# Reading a nanobody interface with a UspA domain protein

The starting design is a 121-residue nanobody directed at a UspA domain-containing protein from Reinekea.

Target sequence: MYQHILAPIDVSVPTIGEQILEKALFHLRYGNADITLLAVAPVKADENAIDEIRSQLMAFAEHHIAANEGRIHLKVSQGLPSDQVLKTATDIQAGAIFIGSHRGGGSQLGRPTLGSTAAKICSQAECDVVVVKAS

Starting nanobody: QVQLQESGGGLVQAGGSLRLSCAASGTTVSRNIVGWYRQAPGKEREFVAAIFLHGVTNYADSVKGRFTISRDNAKNTVYLQMNSLKPEDTAVYYCAVNAGDWWRLYEPDYWGQGTQVTVSS

Backbone model:
């Protein structure tokens, strides 16, 4: 069972974030895992934009934190998303990274494909990667 | 610079009530998760209550039903109403918030100076 799960969250698309978190919460409830929710600010974000992203992440997580006392942690970092996800996974010794397949609709043959961020994480992670399919 | 100033502590008899205040500057209480923590003599600091951005609240089991956390956004102030106080509630009470990269329920970044609450039997 995973002891620590990293779940990157795009605060601009909270419906996808909820689907990712719901899959990770199973391991918190039944598997004793801690969860870190990560938001990655763009490279060019100023301090006000980073503060807004932090507040959006807190707002996204608040009901989940309240329900799961002490086992959900939040992190905000700045940079290229795949790089920051991989770095954070190493820093917290994550057993798994739970990610979405892509940010928005791109498809080949009528099916979504992995976005470039997700593909890089799957290729380079040294822990398990769980790709949560959006519905 | 984030600054938190607690007030409202004091001496009260068991069964009594106190209301603590935490005035914040350098951060906006409605845009952060703000918590109350306490440390009794000889014990580790423990979580008491938190209020979240949209007014969701969370309480330690030992205070549920007796303590109420609330917020006045216009005054940038968080309150802890403490009713039915017990001698076991005697502690220094701290207001705290995270303003850095991490948020962890039990490890906030910025702390007030604390206010003493003493409950006599």
């Amino acid at each position: 069972m995973y002891q620590h799960i990293l779940a990157p969250i795009d605060v601009s698309v909270p419906t996808i974030g909820e689907q990712i978190l719901e899959k990770a919460l199973f391991h918190l409830r039944y598997g004793n895992a801690d969860i870190t929710l990560l938001a990655v600010a763009p490279v060019k974000a100023d301090e006000n934009a980073i503060d807004e992203i932090r507040s959006q992440l807190m707002a996204f997580a608040e009901h989940h934190i309240a329900a799961n006392e002490g086992r959900i942690h939040l992190k905000v970092s700045q940079g290229l998303p795949s790089d920051q996800v991989l770095k954070t996974a190493t820093d917290i010794q994550a057993g798994a990274i739970f990610i979405g397949s892509h940010r928005g609709g791109g498809s080949q043959l009528g099916r979504p494909t992995l976005g470039s961020t997700a593909a890089k994480i799957c290729s380079q992670a040294e822990c398990d990667v769980v790709v949560v399919k959006a519905s | 610079q984030v600054q938190l100033q607690e007030s409202g502590g004091g001496l009260v008899q068991a069964g009594g009530s106190l209301r603590l205040s935490c005035a914040a500057s350098g951060t906006t209480v409605s845009r952060n998760i703000v918590g109350w923590y306490r440390q009794a003599p000889g014990k580790e600091r423990e979580f008491v209550a938190a209020i979240f951005l949209h007014g969701v609240t969370n309480y330690a089991d030992s205070v549920k039903g007796r303590f109420t956390i609330s917020r006045d956004n216009a005054k940038n102030t968080v309150y802890l109403q403490m009713n039915s106080l017990k001698p076991e509630d005697t502690a220094v009470y701290y207001c705290a918030v995270n303003a850095g990269d991490w948020w962890r329920l039990y490890e906030p970044d910025y702390w007030g100076q604390g206010t003493q609450v003493t409950v006599s039997s």

Numbering is sequential along each chain, not by an antibody scheme. All structures are modelled, and each statement about binding is a prediction drawn from them.

The nanobody's CDR2 lies against a target helix, gathered around Glu62. In CDR1, Arg31 pairs with target Asp51 and Glu52. In CDR3, Asp101 and Trp103 form backbone hydrogen bonds with Val76 and Leu74 of a target strand. Each candidate is made from, and compared with, the reference: the best design so far.

## 1. F52W

What does F52W in CDR2 do to predicted binding?

Result: Computed binding goes down. Phe52 rests against target Glu62, Ile65 and Ala66. Tryptophan gives up Ala66 and reaches target Ala61 and Leu74. The larger ring may fit less comfortably despite its wider reach.

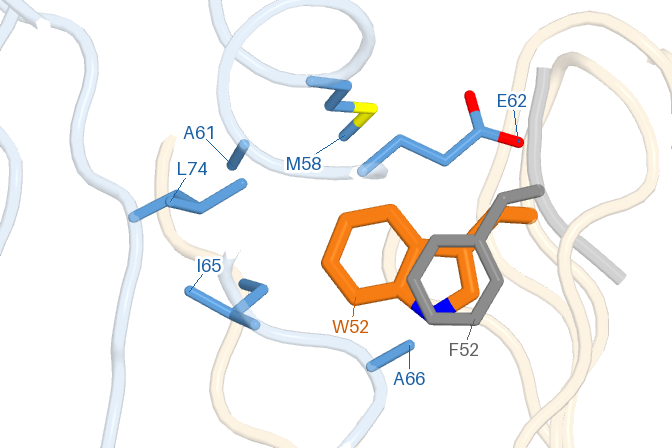
F52W near target Glu62, Ile65 and Ala66, with the old side chain gray, the new one orange and target residues blue. Throughout, dashed lines are the polar contacts of just the one model drawn; the description keeps to bonds found in a majority of the models.

## 2. R31N

How does R31N in CDR1 fare?

Result: It is predicted to impair binding. Arg31 forms salt bridges with target Asp51 and Glu52, whereas asparagine only grazes target Arg54. This acidic patch probably suits a long, positive side chain.

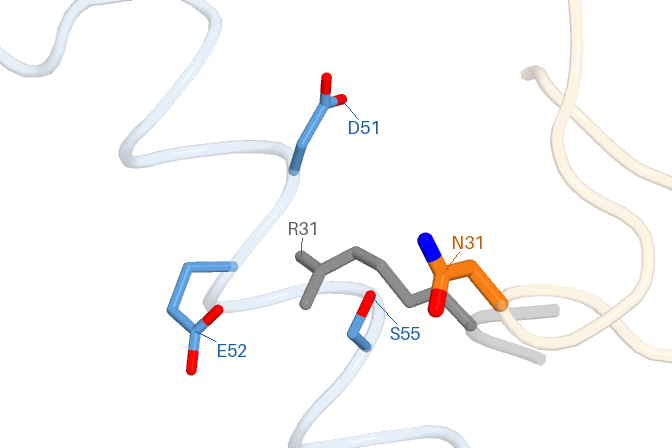
R31N beside target Asp51, Glu52 and Ser55.

## 3. I33L and H54I

What follows from combining I33L in CDR1 with H54I in CDR2?

Result: Predicted binding is reduced. Leu33 loses the contact Ile33 has with target Met58. Ile54 keeps a backbone hydrogen bond to target Glu62, but cannot replace histidine's side-chain bond and no longer touches target Ala59. The salt bridge from binder Asp101 to target Lys75 also disappears. Either substitution could be responsible.

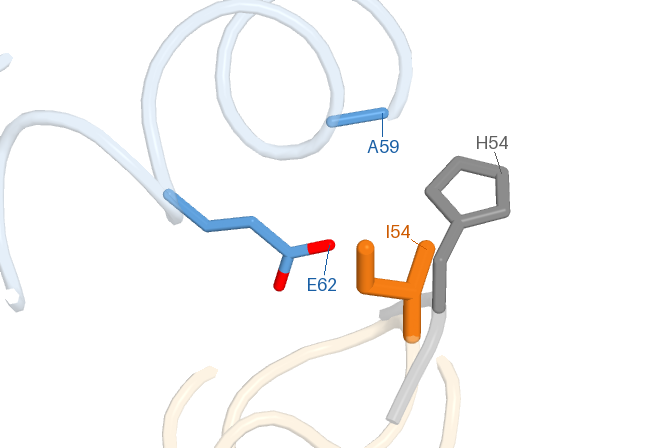
H54I with target Ala59 and Glu62.

## 4. N98F and Y106F

How does a candidate with N98F and Y106F, both in CDR3, compare?

Result: It comes out far behind in the prediction. Asn98 brushes target Arg54 and Met58, and Tyr106 lies against target Gly70; neither phenylalanine holds a lasting contact. Salt bridges to target Asp51 and Lys75 are lost too, suggesting a wider disturbance that cannot be assigned to one substitution.

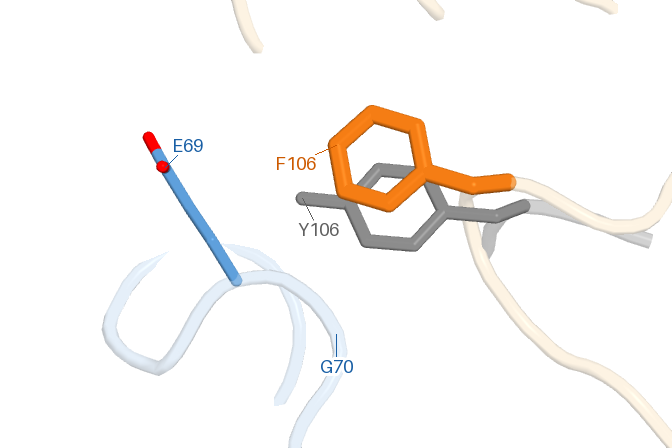
Y106F near target Glu69 and Gly70.

## 5. L53M and N58V

What happens with L53M and N58V together in CDR2?

Result: Predicted binding is improved, and this candidate becomes the reference. Met53 keeps leucine's contacts with target Ser55, Met58 and Glu62, but not Ala59. Val58 still touches target Ala66, without asparagine's hydrogen bond. Binder His54 gains contacts with target Ser55 and Met58, which may outweigh the loss of Arg31's salt bridge to target Asp51 and Trp103's contact with target Ile65. Neither substitution can be credited alone.

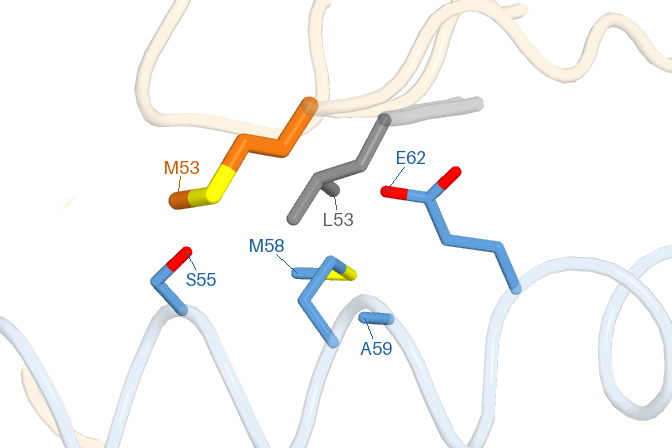
L53M among target Ser55, Met58, Ala59 and Glu62.

## 6. M53P

What is the effect of M53P in CDR2?

Result: The candidate is inferior by the score. Proline retains contact with target Met58 but loses Ser55 and the backbone hydrogen bond to target Glu62. Proline has no backbone NH to donate, a likely reason for the missing bond.

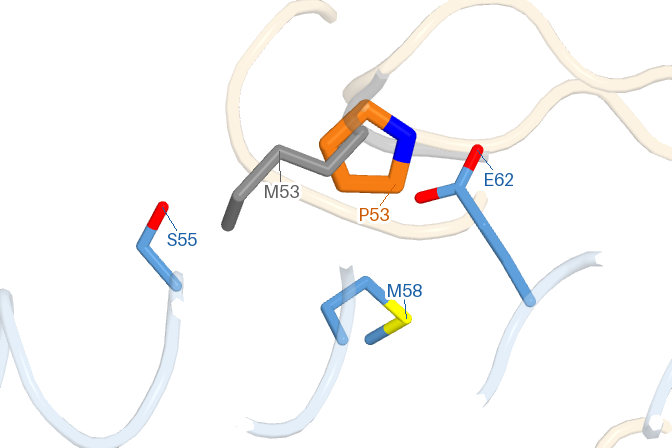
M53P with target Ser55, Met58 and Glu62.

## 7. R104Y

How does R104Y in CDR3 change the prediction?

Result: Computed binding goes down sharply. Both side chains lie against target His73, and the local contacts do not explain so large a drop. In CDR2, binder Met53 loses its backbone hydrogen bond to target Glu62, which may reflect a shifted pose.

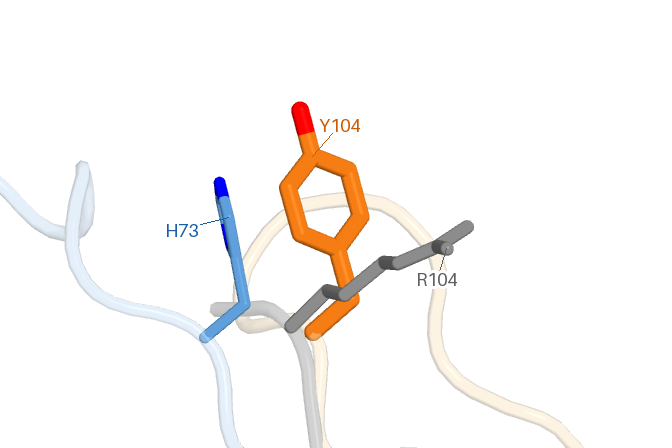
R104Y beside target His73.

## 8. R31I and H54K

Where do R31I in CDR1 and H54K in CDR2 leave the design?

Result: Predicted binding is greatly reduced. Binder position 31 touches the target only lightly, before and after. Lys54 stays against target Ala59 and Glu62, but lacks histidine's side-chain hydrogen bonds to Ser55 and Glu62 and its packing against Ser55 and Met58. The contacts point toward H54K, though it is not tested alone.

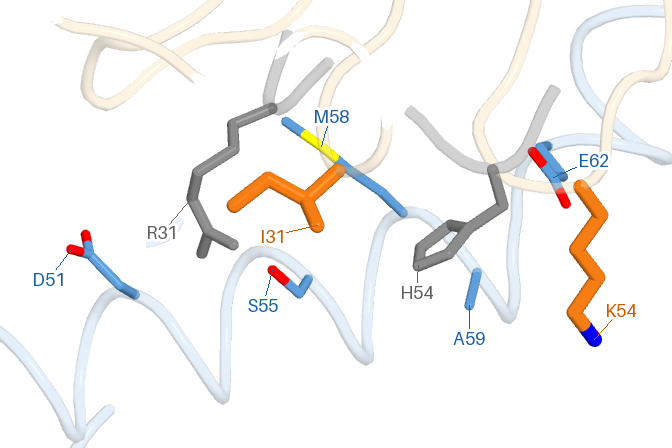
H54K and R31I near target Asp51, Ser55, Met58 and Glu62.

## 9. V58L

What does V58L in CDR2 do?

Result: Computed binding goes up, and Leu58 joins Met53 in the reference. Valine and leucine both touch target Ala66, so the contacts give no clear explanation. The longer side chain may cover this small nonpolar surface more snugly.

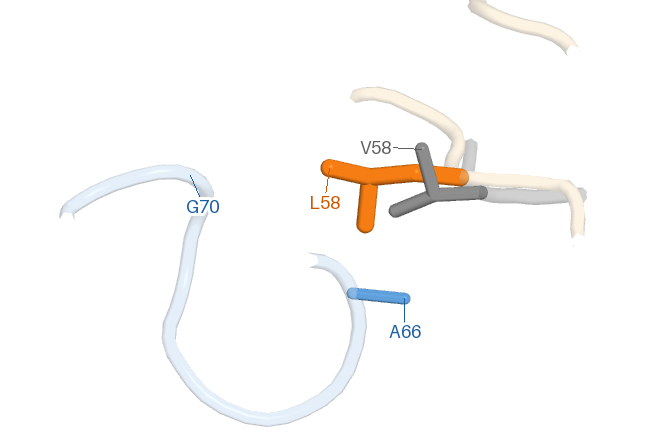
V58L near target Ala66 and Gly70.

## 10. H54R

How does H54R in CDR2 fare?

Result: It comes out behind in the prediction. Arginine keeps contact with target Ala59 and Glu62, including the backbone hydrogen bond. Like lysine, it loses the side-chain bonds to target Ser55 and Glu62 and the packing against Ser55 and Met58. Positive charge seems a poor replacement for histidine's compact polar ring.

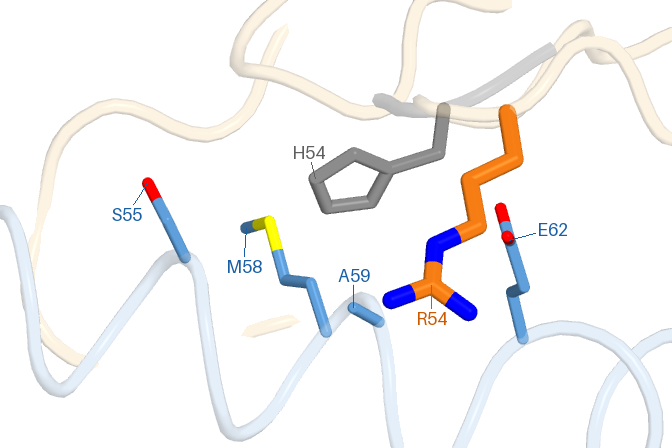
H54R among target Ser55, Met58, Ala59 and Glu62.

## 11. H54R and V56N

What if H54R is paired with V56N in the same loop?

Result: The pair is predicted to impair binding severely. Binder Arg54 shows the same losses as before. Asn56 exchanges valine's packing against target Glu62 and His63 for a hydrogen bond to Glu62. Binder Leu58 leaves target Ala66, and binder Asp61 comes close to the like-charged target Glu69. Since H54R alone costs less, V56N appears to add harm.

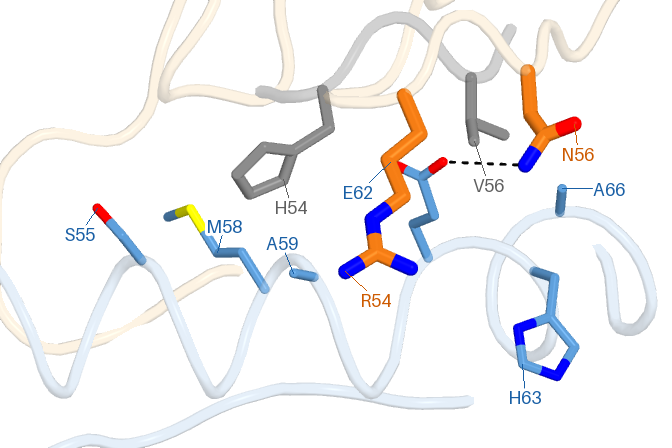
H54R and V56N near target Ser55, Glu62, His63 and Ala66.

## 12. V56G

What follows from V56G in CDR2?

Result: This candidate is far inferior by the score. Valine sits against target Glu62 and His63, while glycine scarcely reaches Glu62. Binder His54 and Tyr106 also lose packing. Valine probably both fills space and steadies the loop, which flexible glycine cannot do.

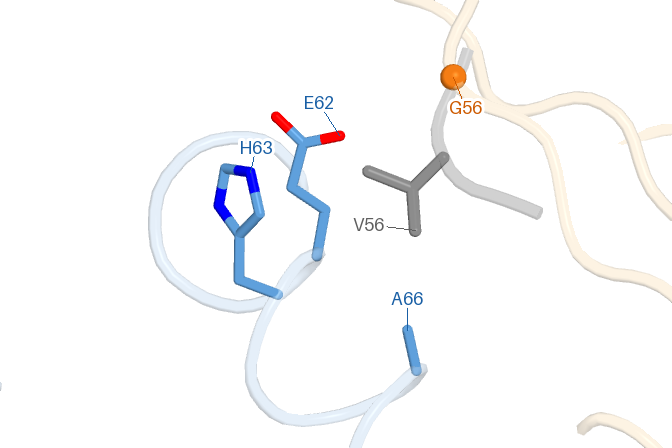
V56G with target Glu62, His63 and Ala66.

## 13. H54R and G55R

How do H54R and G55R perform together in CDR2?

Result: Computed binding goes down steeply. Binder Arg54 now forms a salt bridge with target Glu62 and a hydrogen bond to the backbone of target Ala59, yet still misses Ser55 and Met58. Gly55 skims target Glu62, whereas Arg55 finds no steady partner. The cost beyond H54R alone may arise because the loop needs glycine's backbone freedom.

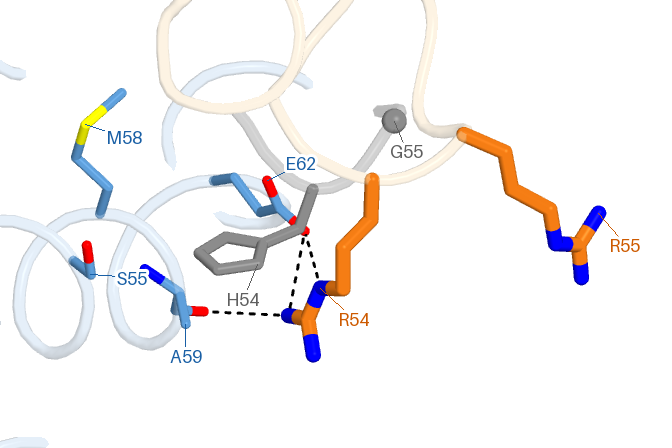
H54R and G55R beside target Ser55, Met58, Ala59 and Glu62.

## 14. W102F

What is the effect of W102F in CDR3?

Result: It is predicted to improve binding and is carried into the reference. Phenylalanine keeps tryptophan's contacts with target Lys75 and Ile92 and gives up Thr36, while binder Asp101 gains packing against target Val76. The smaller ring may let the loop settle closer to the strand.

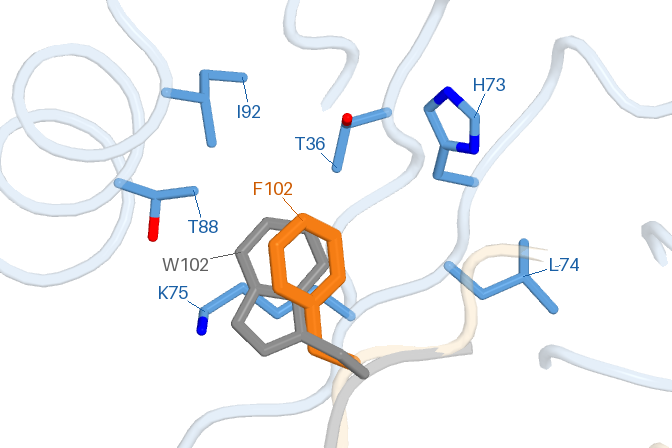
W102F near target Thr36, Lys75 and Ile92.

## 15. D101E

How does D101E in CDR3 compare?

Result: Predicted binding is strongly reduced. In this reference, Asp101 forms its salt bridge with target Arg54. Glutamate pairs with target Lys75 instead, keeping the backbone bond to target Val76 but losing the packing there. Binder Trp103 also leaves target Arg54. With charge unchanged, side-chain length is the likely cause.

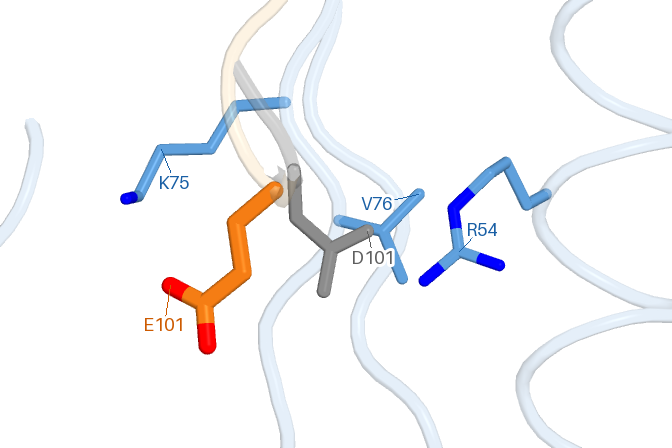
D101E with target Arg54, Lys75 and Val76.

## 16. D101Q and F102N

What happens with D101Q and F102N together in CDR3?

Result: The candidate comes out far behind in the prediction. Neutral Gln101 keeps its contacts with target Val76 but cannot form the salt bridge to target Arg54. Asn102 hydrogen-bonds to target Lys75 in place of aromatic packing against Lys75 and Ile92. New hydrogen bonds from CDR1 apparently fail to compensate, and the two substitutions' effects cannot be separated.

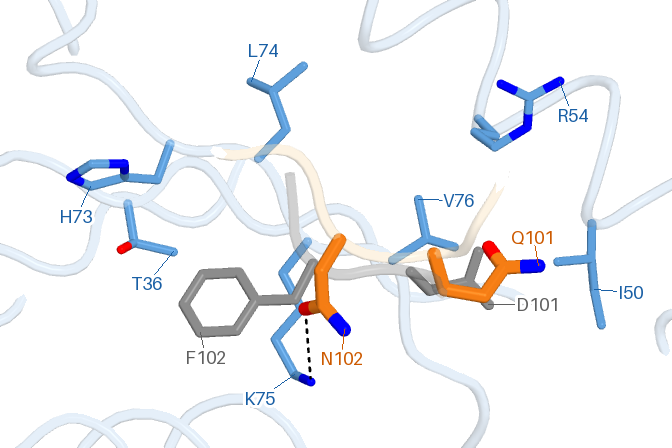
D101Q and F102N near target Arg54, Lys75 and Val76.

## The final design

The best design is candidate 14, carrying L53M, N58L (by way of valine) and W102F. It is far superior to the start by the score, and its interface is predicted with confidence.

Final nanobody: QVQLQESGGGLVQAGGSLRLSCAASGTTVSRNIVGWYRQAPGKEREFVAAIFMHGVTLYADSVKGRFTISRDNAKNTVYLQMNSLKPEDTAVYYCAVNAGDFWRLYEPDYWGQGTQVTVSS

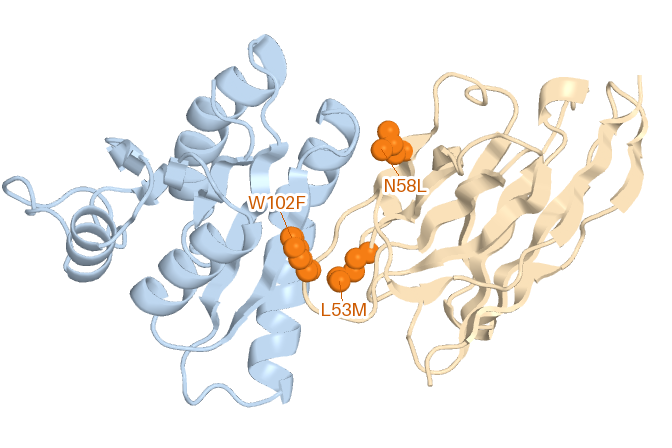
The final complex, with the target pale blue, the binder pale orange and side chains that differ from the start as orange spheres.

## What this target wants from a binder

Along the target helix from Ser55 to Ala66, the predictions favor a closely fitted CDR2: nonpolar Phe52, Met53, Val56 and Leu58, with His54 against target Glu62 and glycine at binder position 55. Every candidate replacing His54 falls behind, even with a positive charge near that glutamate. In CDR1, arginine at position 31 suits target Asp51.

Along the target strand, they favor backbone pairing through binder Asp101 and Trp103, a short acid at 101 facing target Arg54, and phenylalanine at 102 against target Lys75 and Ile92. Binder Arg104 is best retained, as is the Asn98 and Tyr106 combination.

In the binder, the predictions argue against tryptophan at 52, proline at 53, glycine at 56 and a longer acid at 101. They also disfavor the candidates that trade nonpolar packing at 56 or 102 for a hydrogen bond.